Biochemist: The target is a probable chorismate pyruvate-lyase: MPHSMPPAPAPIWLVQSRLSPFPGTAVANWLFDEGSLTRRLTRLSHNAFSVTPLVQEWQTLRNDECAALGLPEQSEGWVREVYLRGHGQAWVFARSVAARSALLEGGLNIDELGSRSLGELLFCDQAFTRQPIEVCRYPRHWLPAAVADNGLWGRRSRFDRGPLSLLVAEIFLPSLWTAIDARPEAC

The starting binder is: NSSEEEKQKRIKELKEELMRLFVQLIMQRYENPEAYEGSEGYTEEVKETIREIEETKKELEEAKAQ

Modelled complex:
């Protein structure tokens, strides 16, 4: 046995082709949908959707996050964690990260960013390119205590826009699955 | 420790903060596009981020002007 204890295990992310056994049609439909998750949650909640911010800070990123972003281990990133809520219930825990180095070495001139209107910067024609969705059984350790549970389905997407990359993880909480079962989305 | 070194350090810090705030706003947009693109009113969180962006822009211009 190793003499040192490793840190808490990082999530193990798999693309759809490597996911076995098949999680079932209903689960796969939510995990691998490249459409807007928040539009689906809004419809499911009958327009009672909201976002609760939990964390916004610089952190040392996990090794799985560094690997996904092509960064050295122990890289720093800006971290935002939220609940996505329906009817006041936490349906999704989301963790979004961006590398600090990407912010400093981004493709946009920082002086140009400072002089441009907010609308010009956020609604320009260049869209993010989404890499294939990956999924995992998200380790309890990385969940907020209030929603910590074992074996929750998580999905992760990397979004690229020039030199800027965002990594977004979305963990589907039990109350979401209860809501889906009680009221199948009409879509 | 020179006044010019302190000025350049502050400019660098403000530039980094401005970029961080833009990334935060992008994340907020991903989470709720309607509060951002299709809503007449931004959420209070988005409004605060926009306010911080404008404040940071002002501080950056002031720091450059000394």
């Amino acid at each position: 046995m190793p003499h040192s204890m490793p840190p808490a295990p990082a999530p193990i992310w798999l693309v759809q082709s490597r996911l076995s056994p098949f999680p079932g049609t209903a689960v796969a439909n939510w995990l691998f949908d490249e459409g807007s998750l928040t539009r689906r949650l809004t419809r499911l909640s009958h327009n009672a959707f909201s976002v609760t911010p939990l964390v916004q800070e610089w952190q040392t990123l996990r090794n799985d996050e560094c690997a996904a972003l092509g960064l050295p281990e122990q890289s720093e990133g800006w971290v935002r964690e939220v609940y996505l809520r329906g009817h006041g219930q936490a349906w999704v825990f989301a963790r979004s990260v961006a590398a600090r180095s990407a912010l400093l070495e981004g493709g946009l001139n920082i002086d140009e960013l400072g002089s441009r209107s907010l609308g010009e910067l956020l609604f320009c024609d260049q869209a993010f390119t989404r890499q294939p969705i990956e999924v995992c059984r998200y380790p309890r350790h990385w969940l907020p205590a209030a929603v910590a549970d074992n074996g929750l389905w998580g999905r992760r997407s990397r979004f690229d826009r020039g030199p800027l990359s965002l990594l977004v993880a979305e963990i589907f909480l039990p109350s979401l699955w209860t809501a889906i079962d009680a009221r199948p989305e009409a879509c | 420790n020179s006044s010019e070194e302190e000025k350049q350090k502050r400019i660098k810090e403000l530039k980094e903060e401005l970029m961080r705030l833009f990334v935060q706003l992008i994340m907020q947009r991903y989470e709720n596009p309607e509060a951002y693109e299709g809503s007449e009113g931004y959420t209070e969180e988005v409004k605060e981020t926009i306010r911080e962006i404008e404040e940071t822009k002002k501080e950056l211009e002031e720091a450059k002007a000394q």

Structural biologist: Every structure and outcome here is a computed prediction, not a laboratory measurement.

Biochemist: What happens with M19→E and M27→R in the binder's first helix?

Structural biologist: M19 lies against the target's L103, I110 and L113, and M27 against its R80, S96 and V97. This variant ranks far worse, with no reliable placement on the target. Burying charge among hydrophobic residues and bringing arginine near R80 could both be costly.

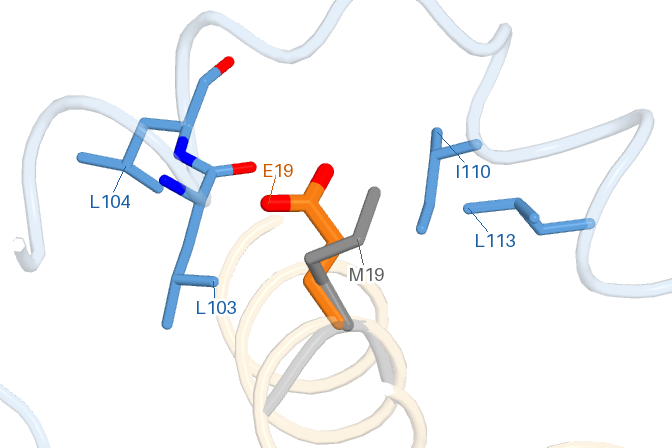
M19→E overlaid on the starting pose near target L103, I110 and L113, with the old side chain gray, the new one orange and target residues blue. Throughout, dashed lines are the polar contacts of just the one model drawn; the text goes by what most predictions agree on, which may be fewer bonds.

Biochemist: And F22→W with N32→L?

Structural biologist: F22 touches target L113, L118 and L121, and N32, in a loop, touches F49. Predicted binding is unchanged. Tryptophan trades L118 for L108 and R161, while L32 makes a backbone hydrogen bond to T38. The extra bulk seems tolerated but unrewarded.

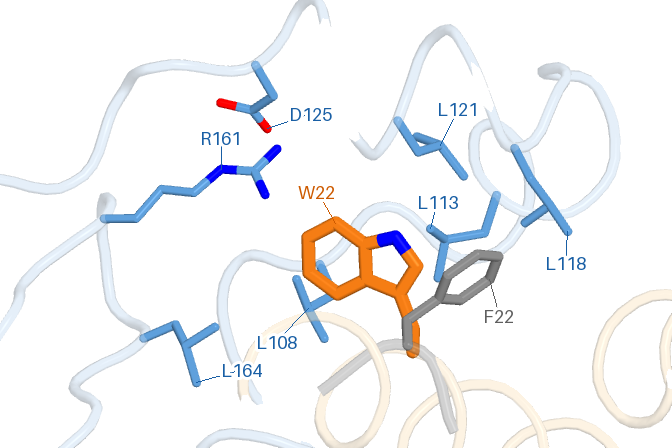
F22→W among target L108, L113, L118, L121 and R161.

Biochemist: What about E16→L?

Structural biologist: E16, in the first helix, forms a salt bridge with target R100 and touches L104. Predicted affinity rises, making this the current lead. Leucine gives up the bridge but nestles against W58, L103 and L104. Covering that hydrophobic patch probably outweighs an exposed ion pair.

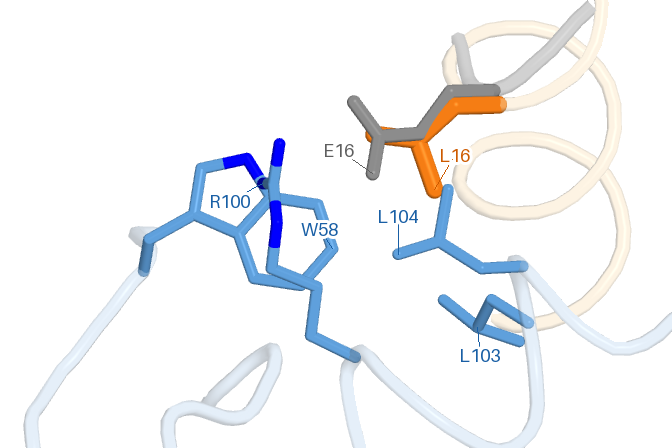
E16→L beside target W58, R100, L103 and L104.

Biochemist: How do F22→Q and Y36→F fare?

Structural biologist: In the current lead, F22 meets target L108, L113 and L121, and second-helix Y36 meets L122 and F123. The modelled interface improves, and both substitutions are carried forward. Q22 retains L121, F36 retains L122, and the binder's R29 gains a hydrogen bond to the L122 backbone. Smaller side chains may let the binder settle differently, but neither substitution can be credited alone.

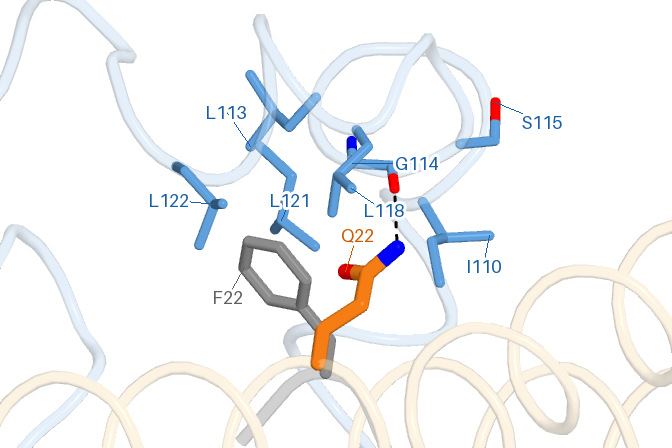
F22→Q near target L113, L118, L121 and L122.

Biochemist: Suppose we take Q22→V with Q24→N.

Structural biologist: Q22 touches target L121, and Q24 hydrogen-bonds to Q56 and W78. The variant ranks about level, so the current lead stays. Valine touches L113 instead, and asparagine keeps both partners, suggesting that a shorter amide suffices at 24.

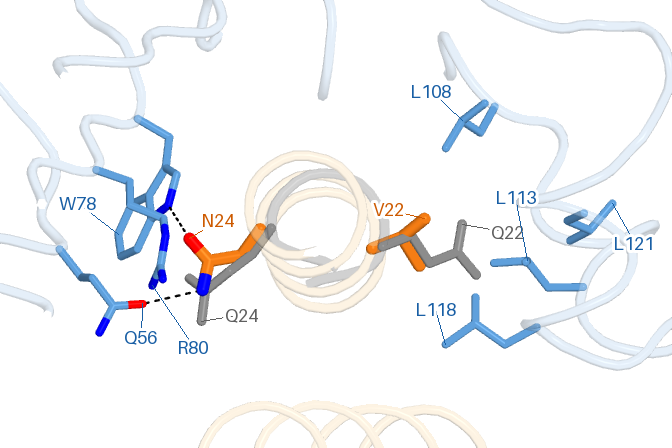
Q22→V and Q24→N with target Q56, W78, L113 and L121.

Biochemist: What comes of I26→W and Y42→F?

Structural biologist: I26, in the first helix, rests on target F128, and loop residue Y42 on L118. Predicted affinity holds steady. Tryptophan extends to D125, F159, L166 and V168, while F42 has no lasting contact. A gain and a loss may cancel, or neither may matter much.

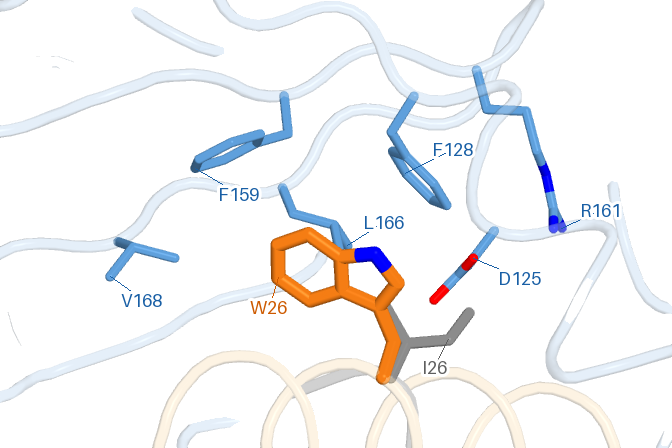
I26→W among target D125, F128, F159, L166 and V168.

Biochemist: And L16→Q with R29→F?

Structural biologist: L16 covers target W58, L103 and L104; first-helix R29 touches L122 and bonds to its backbone. The modelled interaction gets weaker. Q16 keeps only L104, and F29 meets L122 and F123 without the hydrogen bond. Uncovering the patch that favored leucine is a plausible cause, though the substitutions are not separated.

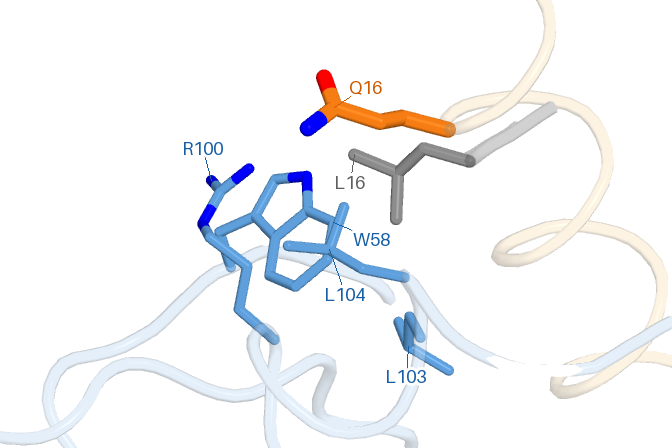
L16→Q beside target W58, L103 and L104.

Biochemist: What do V23→Y and E37→F do?

Structural biologist: V23 sits against target L103 and L164, while second-helix E37 pairs with R39. Predicted binding is reduced. Y23 shifts to A98 and L166, F37 trades the salt bridge for F123, and the binder's Q24 loses its bond to W78. Tyrosine may crowd a snug site, though the lost bridge could also contribute.

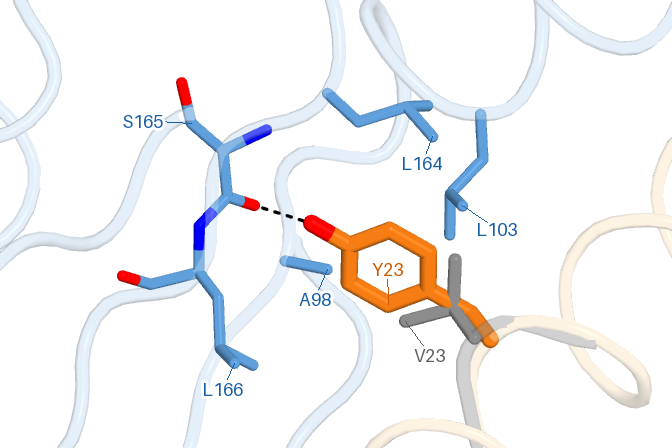
V23→Y near target A98, L103, L164 and L166.

Biochemist: How about L25→M and I53→L?

Structural biologist: L25 contacts target L122, and I53, in the third helix, only grazes L121. The modelled interface deteriorates sharply. M25 adds F123 and L53 reaches I110, while R29 loses its backbone bond to L122. The contacts don't explain so large a fall; altered packing between the binder's helices is one possibility.

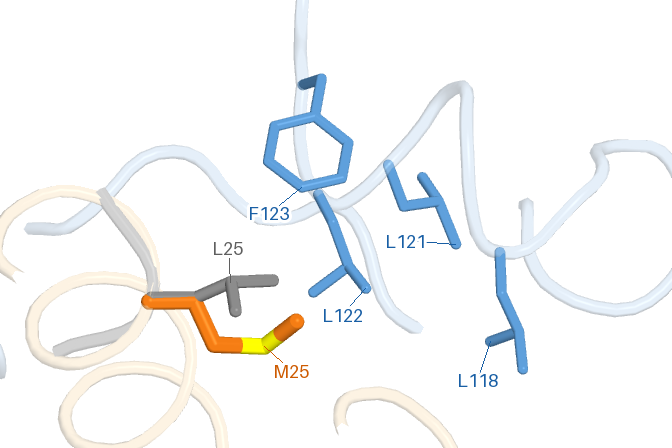
L25→M beside target L122 and F123.

Biochemist: And L16→Y together with Q28→P?

Structural biologist: L16 occupies the target's W58, L103 and L104 patch, and Q28 leans on R80. Predicted affinity falls steeply. Tyrosine keeps the patch and hydrogen-bonds to R100, whereas P28 hardly reaches R80 and Q24 loses its bond to Q56. Proline is the likelier cause, since it lacks the backbone NH that the first helix needs.

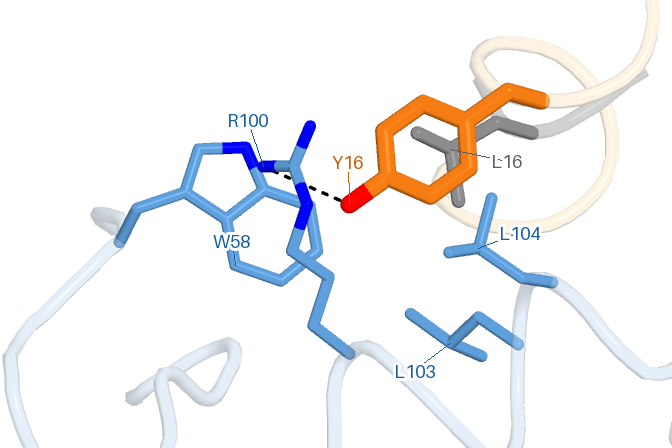
L16→Y with target W58, R100, L103 and L104.

Biochemist: What does N32→H do alone?

Structural biologist: N32 touches target F49 from its loop. The variant ranks much the same. Histidine keeps F49 and adds V51, but extra contact here apparently counts for little.

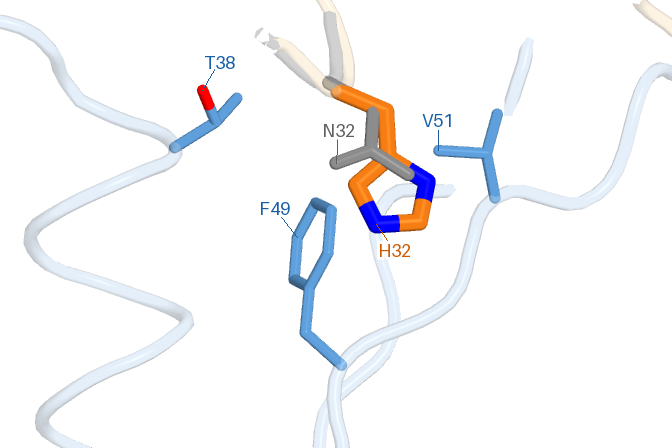
N32→H near target F49 and V51.

Biochemist: And E45→D?

Structural biologist: E45, in the third helix, touches target P53 and forms a salt bridge with R80. Predicted binding is unchanged. Aspartate preserves both interactions, so the shorter acid seems to reach well enough.

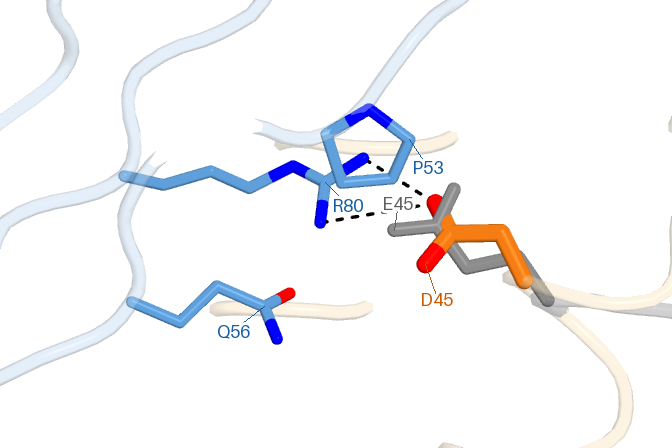
E45→D beside target P53 and R80.

Biochemist: What if I26→E accompanies N32→F?

Structural biologist: I26 contacts target F128, and N32 contacts F49. The modelled interaction is about as strong as before. E26 forms a salt bridge with R161, and F32 spans F49 and V51. That nearby arginine may explain why charge is tolerated at 26.

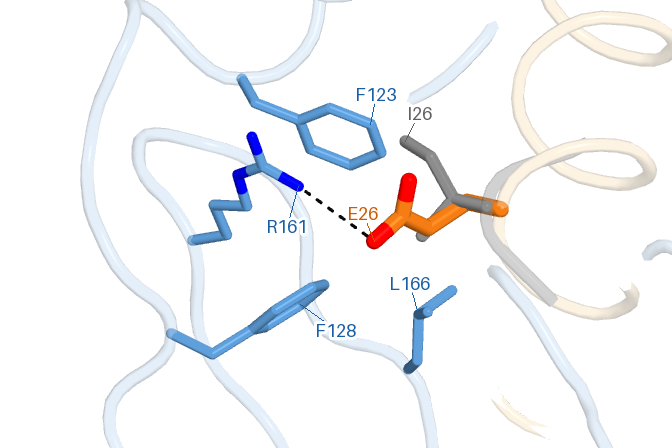
I26→E near target F128 and R161.

Biochemist: Then M27→L with Q28→E?

Structural biologist: M27 lies across target R80, S96 and V97, and Q28 also touches R80. The ranking hardly moves. Leucine loses V97, and E28 pairs with R80, but Q24's bond to W78 and the binder E34's bridge to R39 disappear. These changes may offset one another.

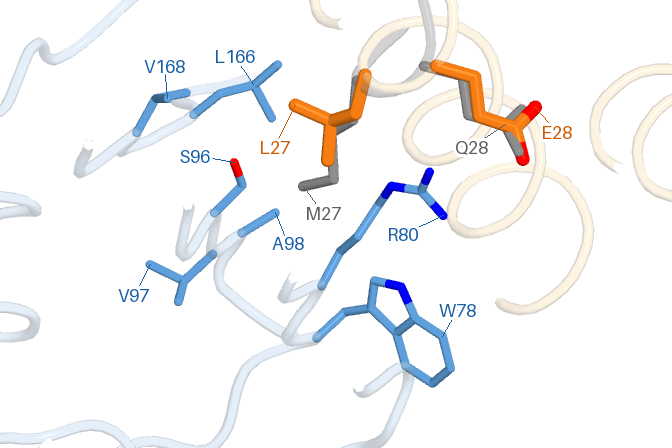
M27→L and Q28→E with target W78, R80, S96 and V97.

Biochemist: What happens with P33→Q?

Structural biologist: P33, at the start of the second helix, rests against target R39. This variant ranks worse. Glutamine only brushes S36, T38 and F123. Proline suits the beginning of a helix, and its rigidity probably helps hold this corner in place.

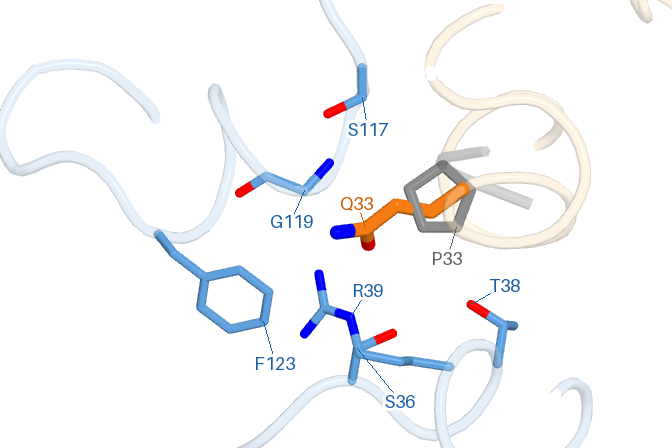
P33→Q near target S36, T38, R39 and F123.

Biochemist: And R29→Y?

Structural biologist: R29 touches target L122 and hydrogen-bonds to its backbone. Predicted affinity stays level. Tyrosine meets L118, G119 and L122, bonding to the G119 backbone, while the binder's K15 and L18 leave I110. This looks like an even exchange.

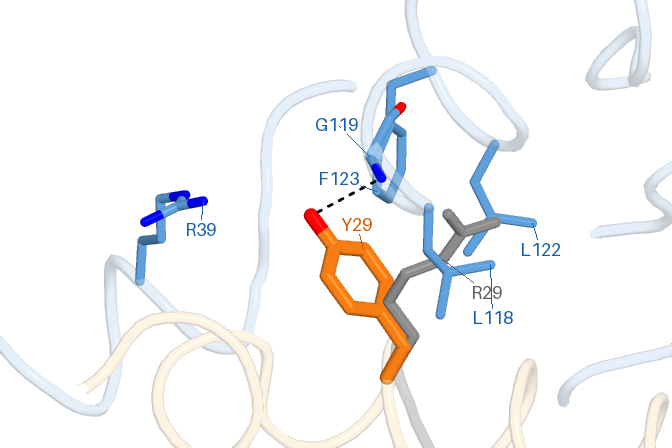
R29→Y beside target L118, G119 and L122.

Biochemist: What about R29→K?

Structural biologist: Against arginine's contact and backbone bond with target L122, the modelled interface neither improves nor deteriorates. Lysine keeps the hydrogen bond, so another long donor appears to serve.

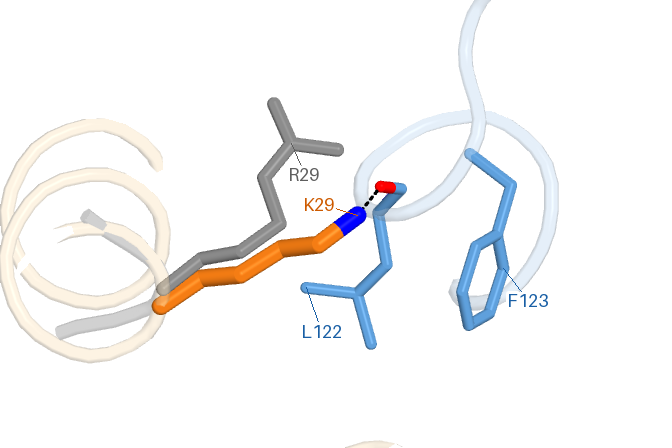
R29→K near target L122 and F123.

Biochemist: Which design ranks best overall?

Structural biologist: The one carrying E16→L, F22→Q and Y36→F, which ranks better than the start and has a confidently predicted interface: NSSEEEKQKRIKELKLELMRLQVQLIMQRYENPEAFEGSEGYTEEVKETIREIEETKKELEEAKAQ

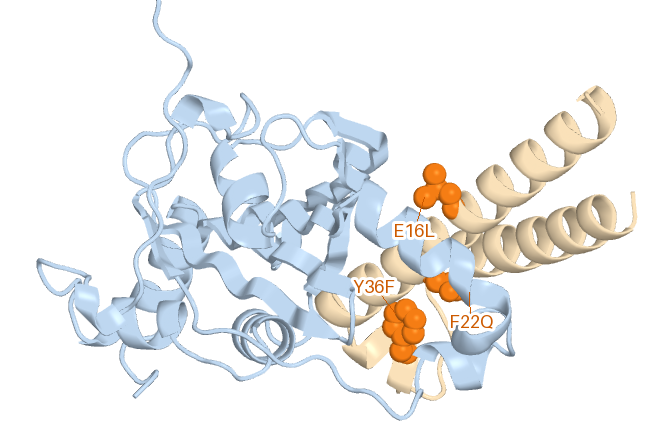
The final complex, with the target pale blue, the binder pale orange and side chains that differ from the start as orange spheres.

Biochemist: So what does this target want from a binder?

Structural biologist: The predictions favor an intact first helix laying hydrophobic side chains along the target. The clearest preference is leucine over glutamate at binder position 16, against target W58, L103 and L104. Paired substitutions suggest keeping M19 and compact V23 near L103, L25 against L122, and methionine or leucine at 27. Binder Y30, contacting F159, V168 and E170, also looks central but is never varied.

Around these, the favored design has an amide at 24 for target Q56 and W78, acids at 31 and 45 for R80, acids at 34 and 37 for R39, and proline at 33. Q22 and F36 help as a pair, while 26, 29 and 32 accept varied chemistry. The predictions caution against charging 19 and 27 together, proline within the first helix, and combining L25→M with I53→L, and they suggest avoiding bulk at 23. Added contacts alone do not reliably improve predicted binding.